Variants of a nanobody against the UPF0237 protein Smon_1499

The target was the UPF0237 protein Smon_1499, represented by this sequence: MKRTIITVVGLDKIGIIAKICNSLAEVDINILDISQSILEGYFNMIMIVDVTKSSIEHIKLQERLDLIGKELDIQIKAQKEEIFQSMHRV

The starting binder was a nanobody of 121 residues: EVQLVESGGGLVQPGGSLRLSCAASGFTSGLFLIGWFRQAPGQEREFVAAILWIAGITDYSDSAEGRFTISRDNAKNTVYLQMNSLKPEDTGVYFCARARLVGFEFVPDVWGQGTQVTVSS

The predicted pose of the binder on its target:
Amino acid sequence: MKRTIITVVGLDKIGIIAKICNSLAEVDINILDISQSILEGYFNMIMIVDVTKSSIEHIKLQERLDLIGKELDIQIKAQKEEIFQSMHRV
Amino acid sequence: EVQLVESGGGLVQPGGSLRLSCAASGFTSGLFLIGWFRQAPGQEREFVAAILWIAGITDYSDSAEGRFTISRDNAKNTVYLQMNSLKPEDTGVYFCARARLVGFEFVPDVWGQGTQVTVSS
């Protein structure tokens, strides 16, 4: 099973989760877990997704998420091990 | 308020094993990592291992990969670091830390007091 972590950051808006989930379903990416919180006034969400059956490559997934981010005025990143990088720079 | 207390350090021979514990109190819900760091005298603190609490996804430094295992016990709010095949280079004070998501990076915001690990013949 290949997993990717999708991180969403931005001002809280109605429909963010629904729009992202629909987009993932269109490219055969299954959502395994979602967790969200408010941090310093921003919406923060992590989605753990299964990309094993994805119809697109990682770089195209990021481009797709960037377009959604532009529409909703939020930032969305598809990350693998990069989410741990700041721990390495302590 | 979150507090982290490390335990399990000690003196061990090269090739030996230790299990460190990081007991957490005051946890609420949220997105966080628990990480282990170590610091030898006169050196900078270095990353050892981390676990994303909600999903159990782990990451290791090059020096820890294959020898150390980080794990969690949700019922006890405790993170463990199983250290096998210990080397003198592993000597140092081991700290656990909680990191919260700030933007797209996890940033440590709570540190434990540390536990000493000494590996010597």

The site combined a strand surface, including target Ile5, Ile46 and Ile48, with a helical stretch bearing Ile83, Phe84 and Met87. All three binder CDR loops touched both parts, and framework residues covered the target's C-terminal end. Numbering runs sequentially along each chain, not by an antibody scheme. Every structure and outcome here came from a computer prediction, and none was measured. Each trial was compared with its parent, the best design up to that point.

The first trial made Gly30→Arg in CDR1, where the glycine had no consistent contact with the target. The mutation was predicted to stabilize the complex and was kept. The arginine formed a salt bridge with target Asp33 and a hydrogen bond to the backbone of target Ile34. Its long, positive side chain probably supplied an anchor that glycine could not.

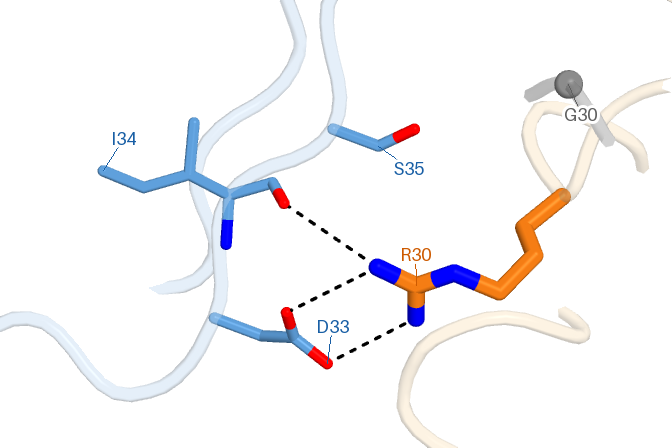
Gly30→Arg beside target Asp33, Ile34 and Ser35, with the old residue gray, the new one orange and target residues blue. Each close-up shows one of several predicted models, with close polar atoms joined by dashes; the text counts only contacts that most of the models share.

Ile51→Val shortened a CDR2 residue that only grazed target Phe84. Predicted binding was about the same, and the parent stood. Valine was equally marginal, suggesting that this side chain contributed little to recognition.

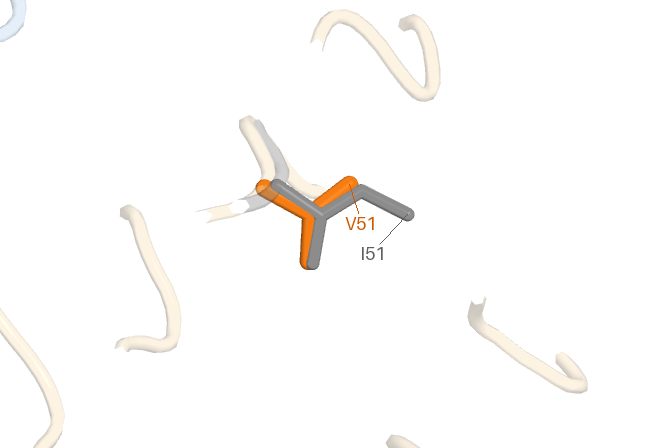
Ile51→Val, with no target residue near enough to be drawn.

Ala55→Asp placed a charge in CDR2, where alanine rested against target Ile48 and hydrogen-bonded through its backbone to target Arg3. The modelled interaction hardly changed, so alanine stayed. Aspartate formed a salt bridge with Arg3 but also lay near the negative target Asp33, and attraction and repulsion may have cancelled.

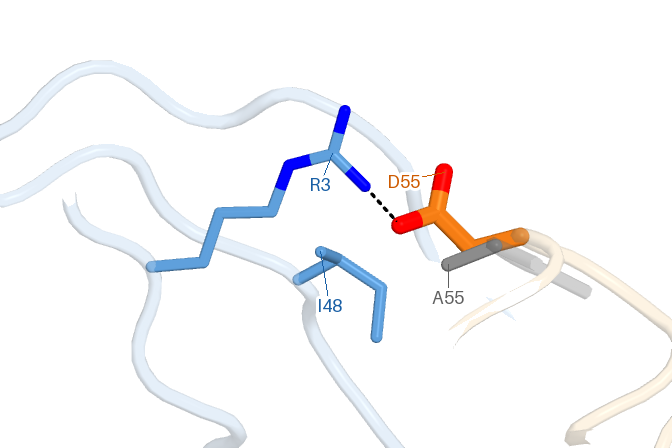
Ala55→Asp with target Arg3 and Ile48.

In CDR3, Glu105→Ser replaced a residue that had a salt bridge to target Arg89 and a hydrogen bond to target Ser86. The variant performed much like the parent in silico and was set aside. Serine only brushed Ser86, while binder Phe106 gained a backbone hydrogen bond to it. The salt bridge appeared dispensable.

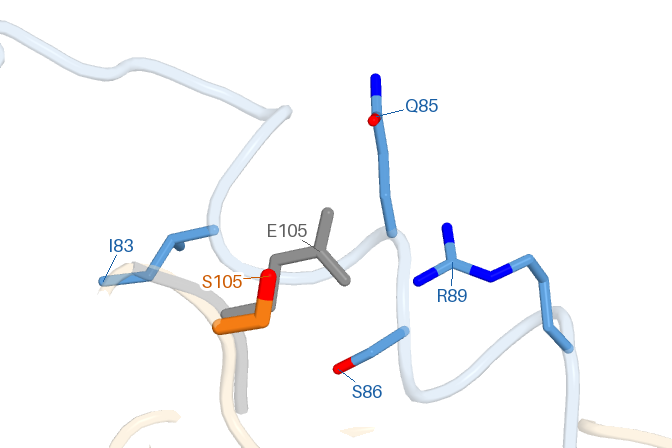
Glu105→Ser with target Ser86 and Arg89.

Glu105→Gln exchanged the same partner of target Ser86 and Arg89 for a neutral amide. Predicted affinity stayed level, and glutamate remained. Glutamine hydrogen-bonded to target Ser86 and the backbone of target Glu82, Gln85 and Ser86, apparently trading one polar arrangement for another of similar worth.

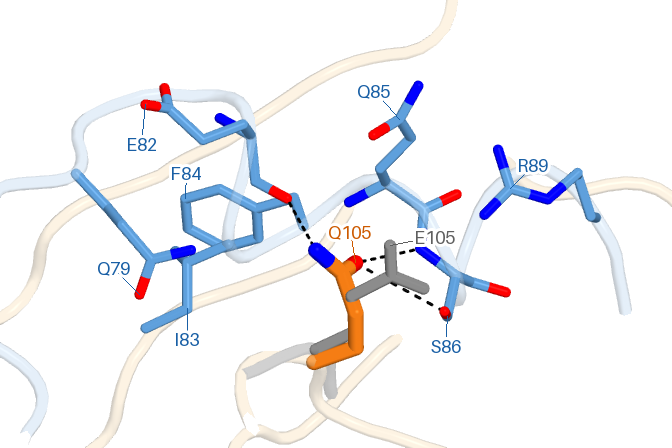
Glu105→Gln with target Glu82, Gln85, Ser86 and Arg89.

Ile57→Leu moved the branch point of a CDR2 side chain lying against target Arg3, Ile5 and Phe84. The model found little difference, and the parent was retained. Leucine held Arg3 and Ile5 but lost Phe84, a loss that small adjustments elsewhere may have offset.

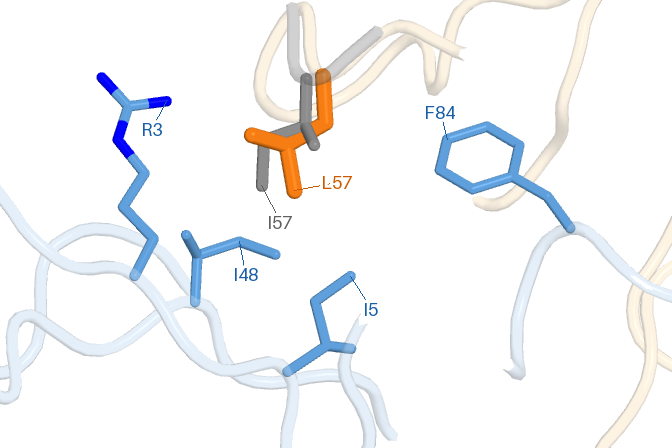
Ile57→Leu with target Arg3, Ile5 and Phe84.

Leu101→Ser put a small polar residue in CDR3, where leucine touched target Thr7. It was predicted to bind about equally well and was not carried forward. Serine made a hydrogen bond to target Asn44, which perhaps compensated for the lost nonpolar contact.

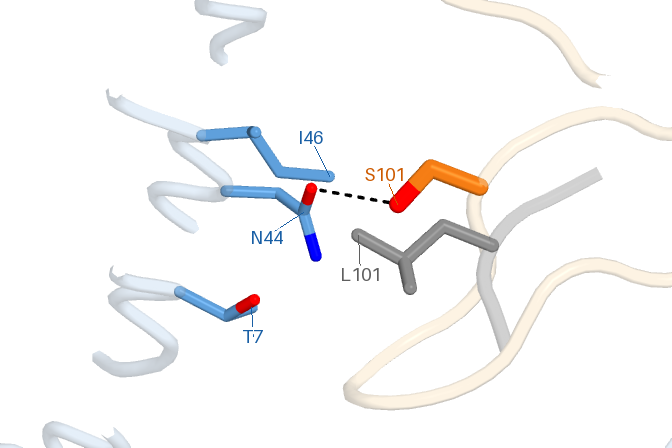
Leu101→Ser with target Thr7, Asn44 and Ile46.

Ile54→Leu altered a CDR2 residue seated on target Asp33, Ser35 and Ile48. The modelled complex was about as stable as before, leaving the parent in place. Leucine met the same residues, so either isomer seemed able to cover this patch.

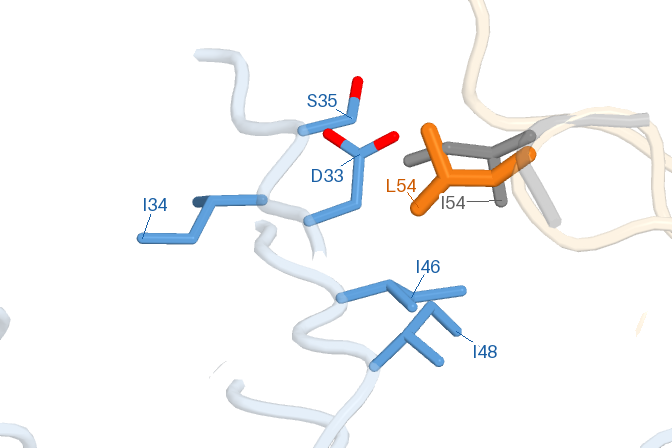
Ile54→Leu with target Asp33, Ser35 and Ile48.

Leu33→Phe introduced a ring in CDR1, where leucine met target Phe84 and Met87. The variant was predicted to bind more weakly and was dropped. Phenylalanine touched the same partners, so the contacts offered no clear explanation, although a rigid ring may have fitted poorly against the helix.

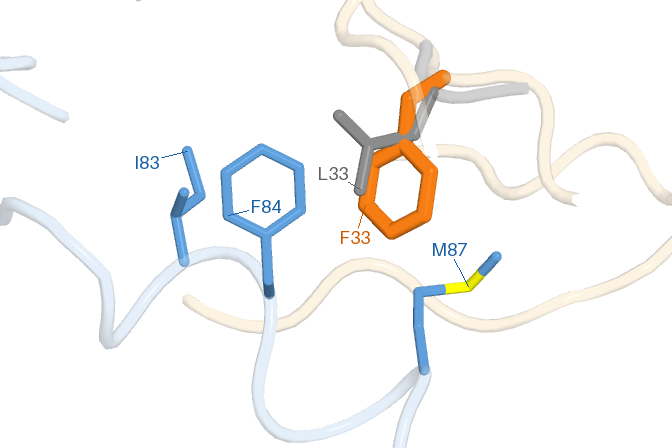
Leu33→Phe with target Ile83, Phe84 and Met87.

Ala55→Gly removed the methyl group that touched target Ile48, beside the backbone hydrogen bond to target Arg3. The modelled interaction became much stronger, and glycine joined Arg30 in the parent. The bond to Arg3 survived, while binder Arg30 gained contact with target Ser35 and binder Leu31 with target Gln36 and Ser37. CDR3 lost hydrogen bonds from Phe104 and Glu105. Glycine's small size or backbone freedom may have let the loops settle better on the strands.

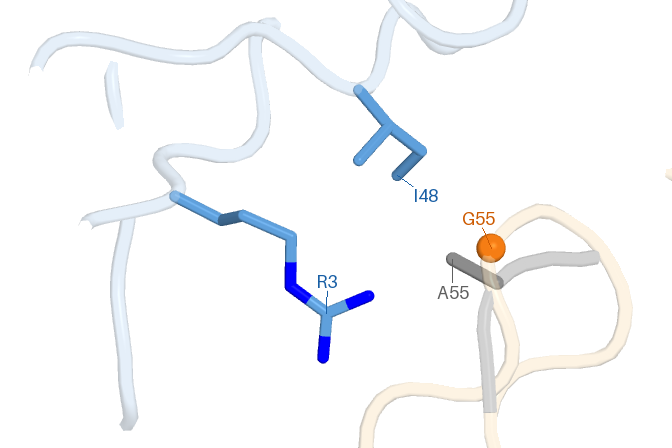
Ala55→Gly with target Arg3 and Ile48.

Phe106→Leu changed a CDR3 residue that leaned on target Ile83 and made a backbone hydrogen bond to target Ser86. Predicted binding was essentially unaltered, and phenylalanine stayed. Leucine preserved both interactions, implying that an aromatic ring was unnecessary here.

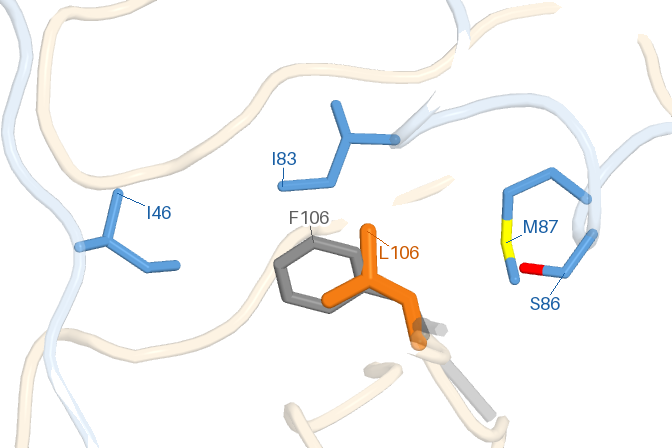
Phe106→Leu with target Ile83 and Ser86.

Gly55→Phe added a side chain where the parent had only its backbone hydrogen bond to target Arg3. By the model, this variant was far less likely to bind, and it was discarded. The ring reached target Ile5, Asp33, Ile46, Met47 and Ile48, but the Arg3 bond disappeared and binder Arg30 lost its hold on target Asp33, Ile34 and Ser35. The added bulk probably displaced that anchor.

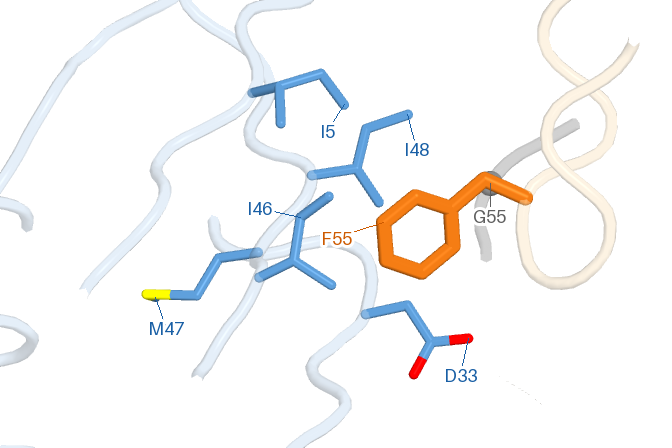
Gly55→Phe with target Ile5, Asp33, Ile46, Met47 and Ile48.

Phe104→Lys replaced a CDR3 ring that lay across target Thr7, Val9, Gln75 and Lys77. The mutation was predicted to destabilize the complex and was not kept. Lysine merely skimmed target Gln75 and Gln79. A flexible, charged chain was probably a poor substitute for a broad nonpolar face, especially near the positive Lys77.

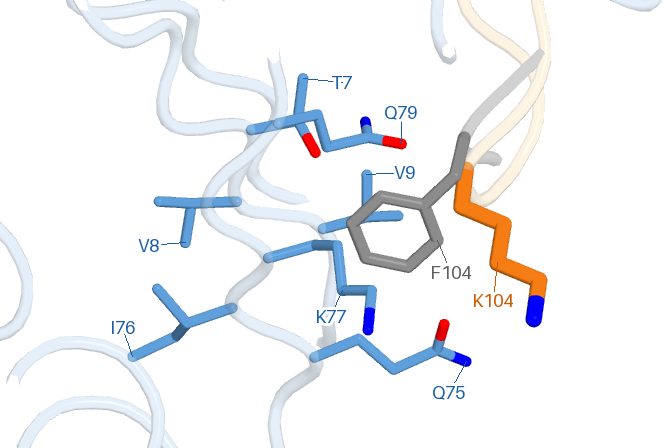
Phe104→Lys with target Thr7, Val9, Gln75, Lys77 and Gln79.

Leu33→Met changed the CDR1 residue facing target Phe84 and Met87. The variant outperformed the parent in silico and took its place. Methionine kept both contacts and also reached target Ile83. Its unbranched, flexible chain may have followed the helix surface better than either leucine or phenylalanine.

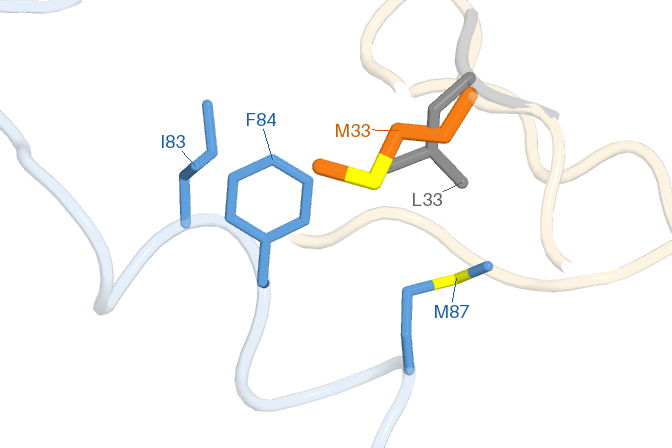
Leu33→Met with target Ile83, Phe84 and Met87.

Leu52→Ile reshaped a CDR2 side chain in contact with target Ile5. The modelled interaction weakened, so leucine was retained. Isoleucine kept Ile5 and added target Phe84, but binder Met33 lost target Ile83. Branching nearer the backbone may have disturbed the neighbouring packing.

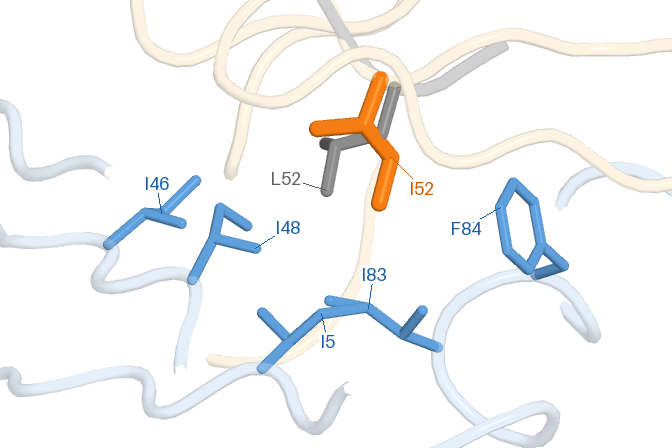
Leu52→Ile with target Ile5, Ile83 and Phe84.

Leu52→Phe enlarged the same neighbour of target Ile5. This variant was predicted to bind much more weakly, and the parent stood. The ring touched target Ile5, Ile83 and Phe84, while binder Ile54 lost target Asp33 and Ile34. As with isoleucine, extra local contact seemed to come at a neighbour's expense.

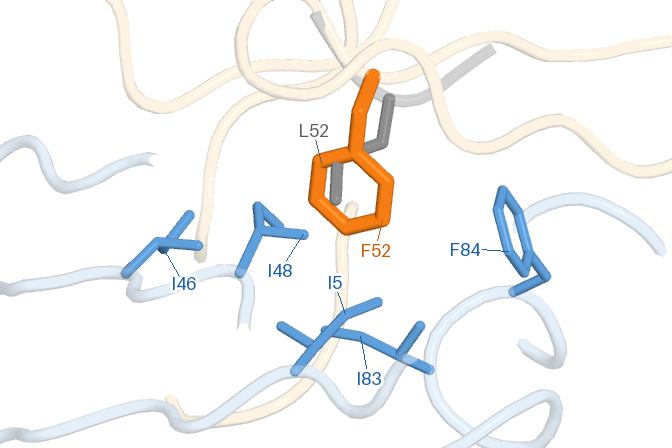
Leu52→Phe with target Ile5, Ile83 and Phe84.

The best design carried Gly30→Arg, Leu33→Met and Ala55→Gly. It far outperformed the start in silico, and its interface was predicted with confidence. Its sequence was: EVQLVESGGGLVQPGGSLRLSCAASGFTSRLFMIGWFRQAPGQEREFVAAILWIGGITDYSDSAEGRFTISRDNAKNTVYLQMNSLKPEDTGVYFCARARLVGFEFVPDVWGQGTQVTVSS

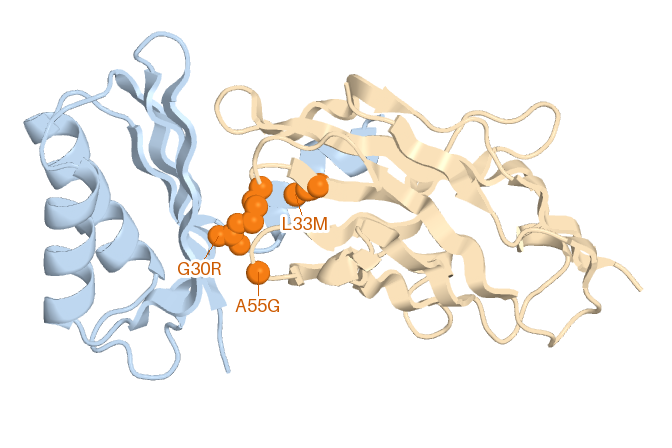
The final complex, with the target pale blue, the binder pale orange and the side chains that differ from the start as orange spheres.

Along the target's strands, the predictions favored binder Arg30 paired with target Asp33, glycine at 55, leucine at 52 and the nonpolar ring of Phe104. Against the target's helix they favored flexible, hydrophobic Met33. Binder Leu31, Phe37, Phe47, Asp59, Pro108 and Trp111 also formed part of the interface but were not varied. Binder positions 51, 54, 57 and 106 tolerated similar hydrophobic residues, while 101 and 105 accepted neutral polar ones. The changes to avoid, by the model, were phenylalanine at 33, 52 or 55, isoleucine at 52 and lysine at 104.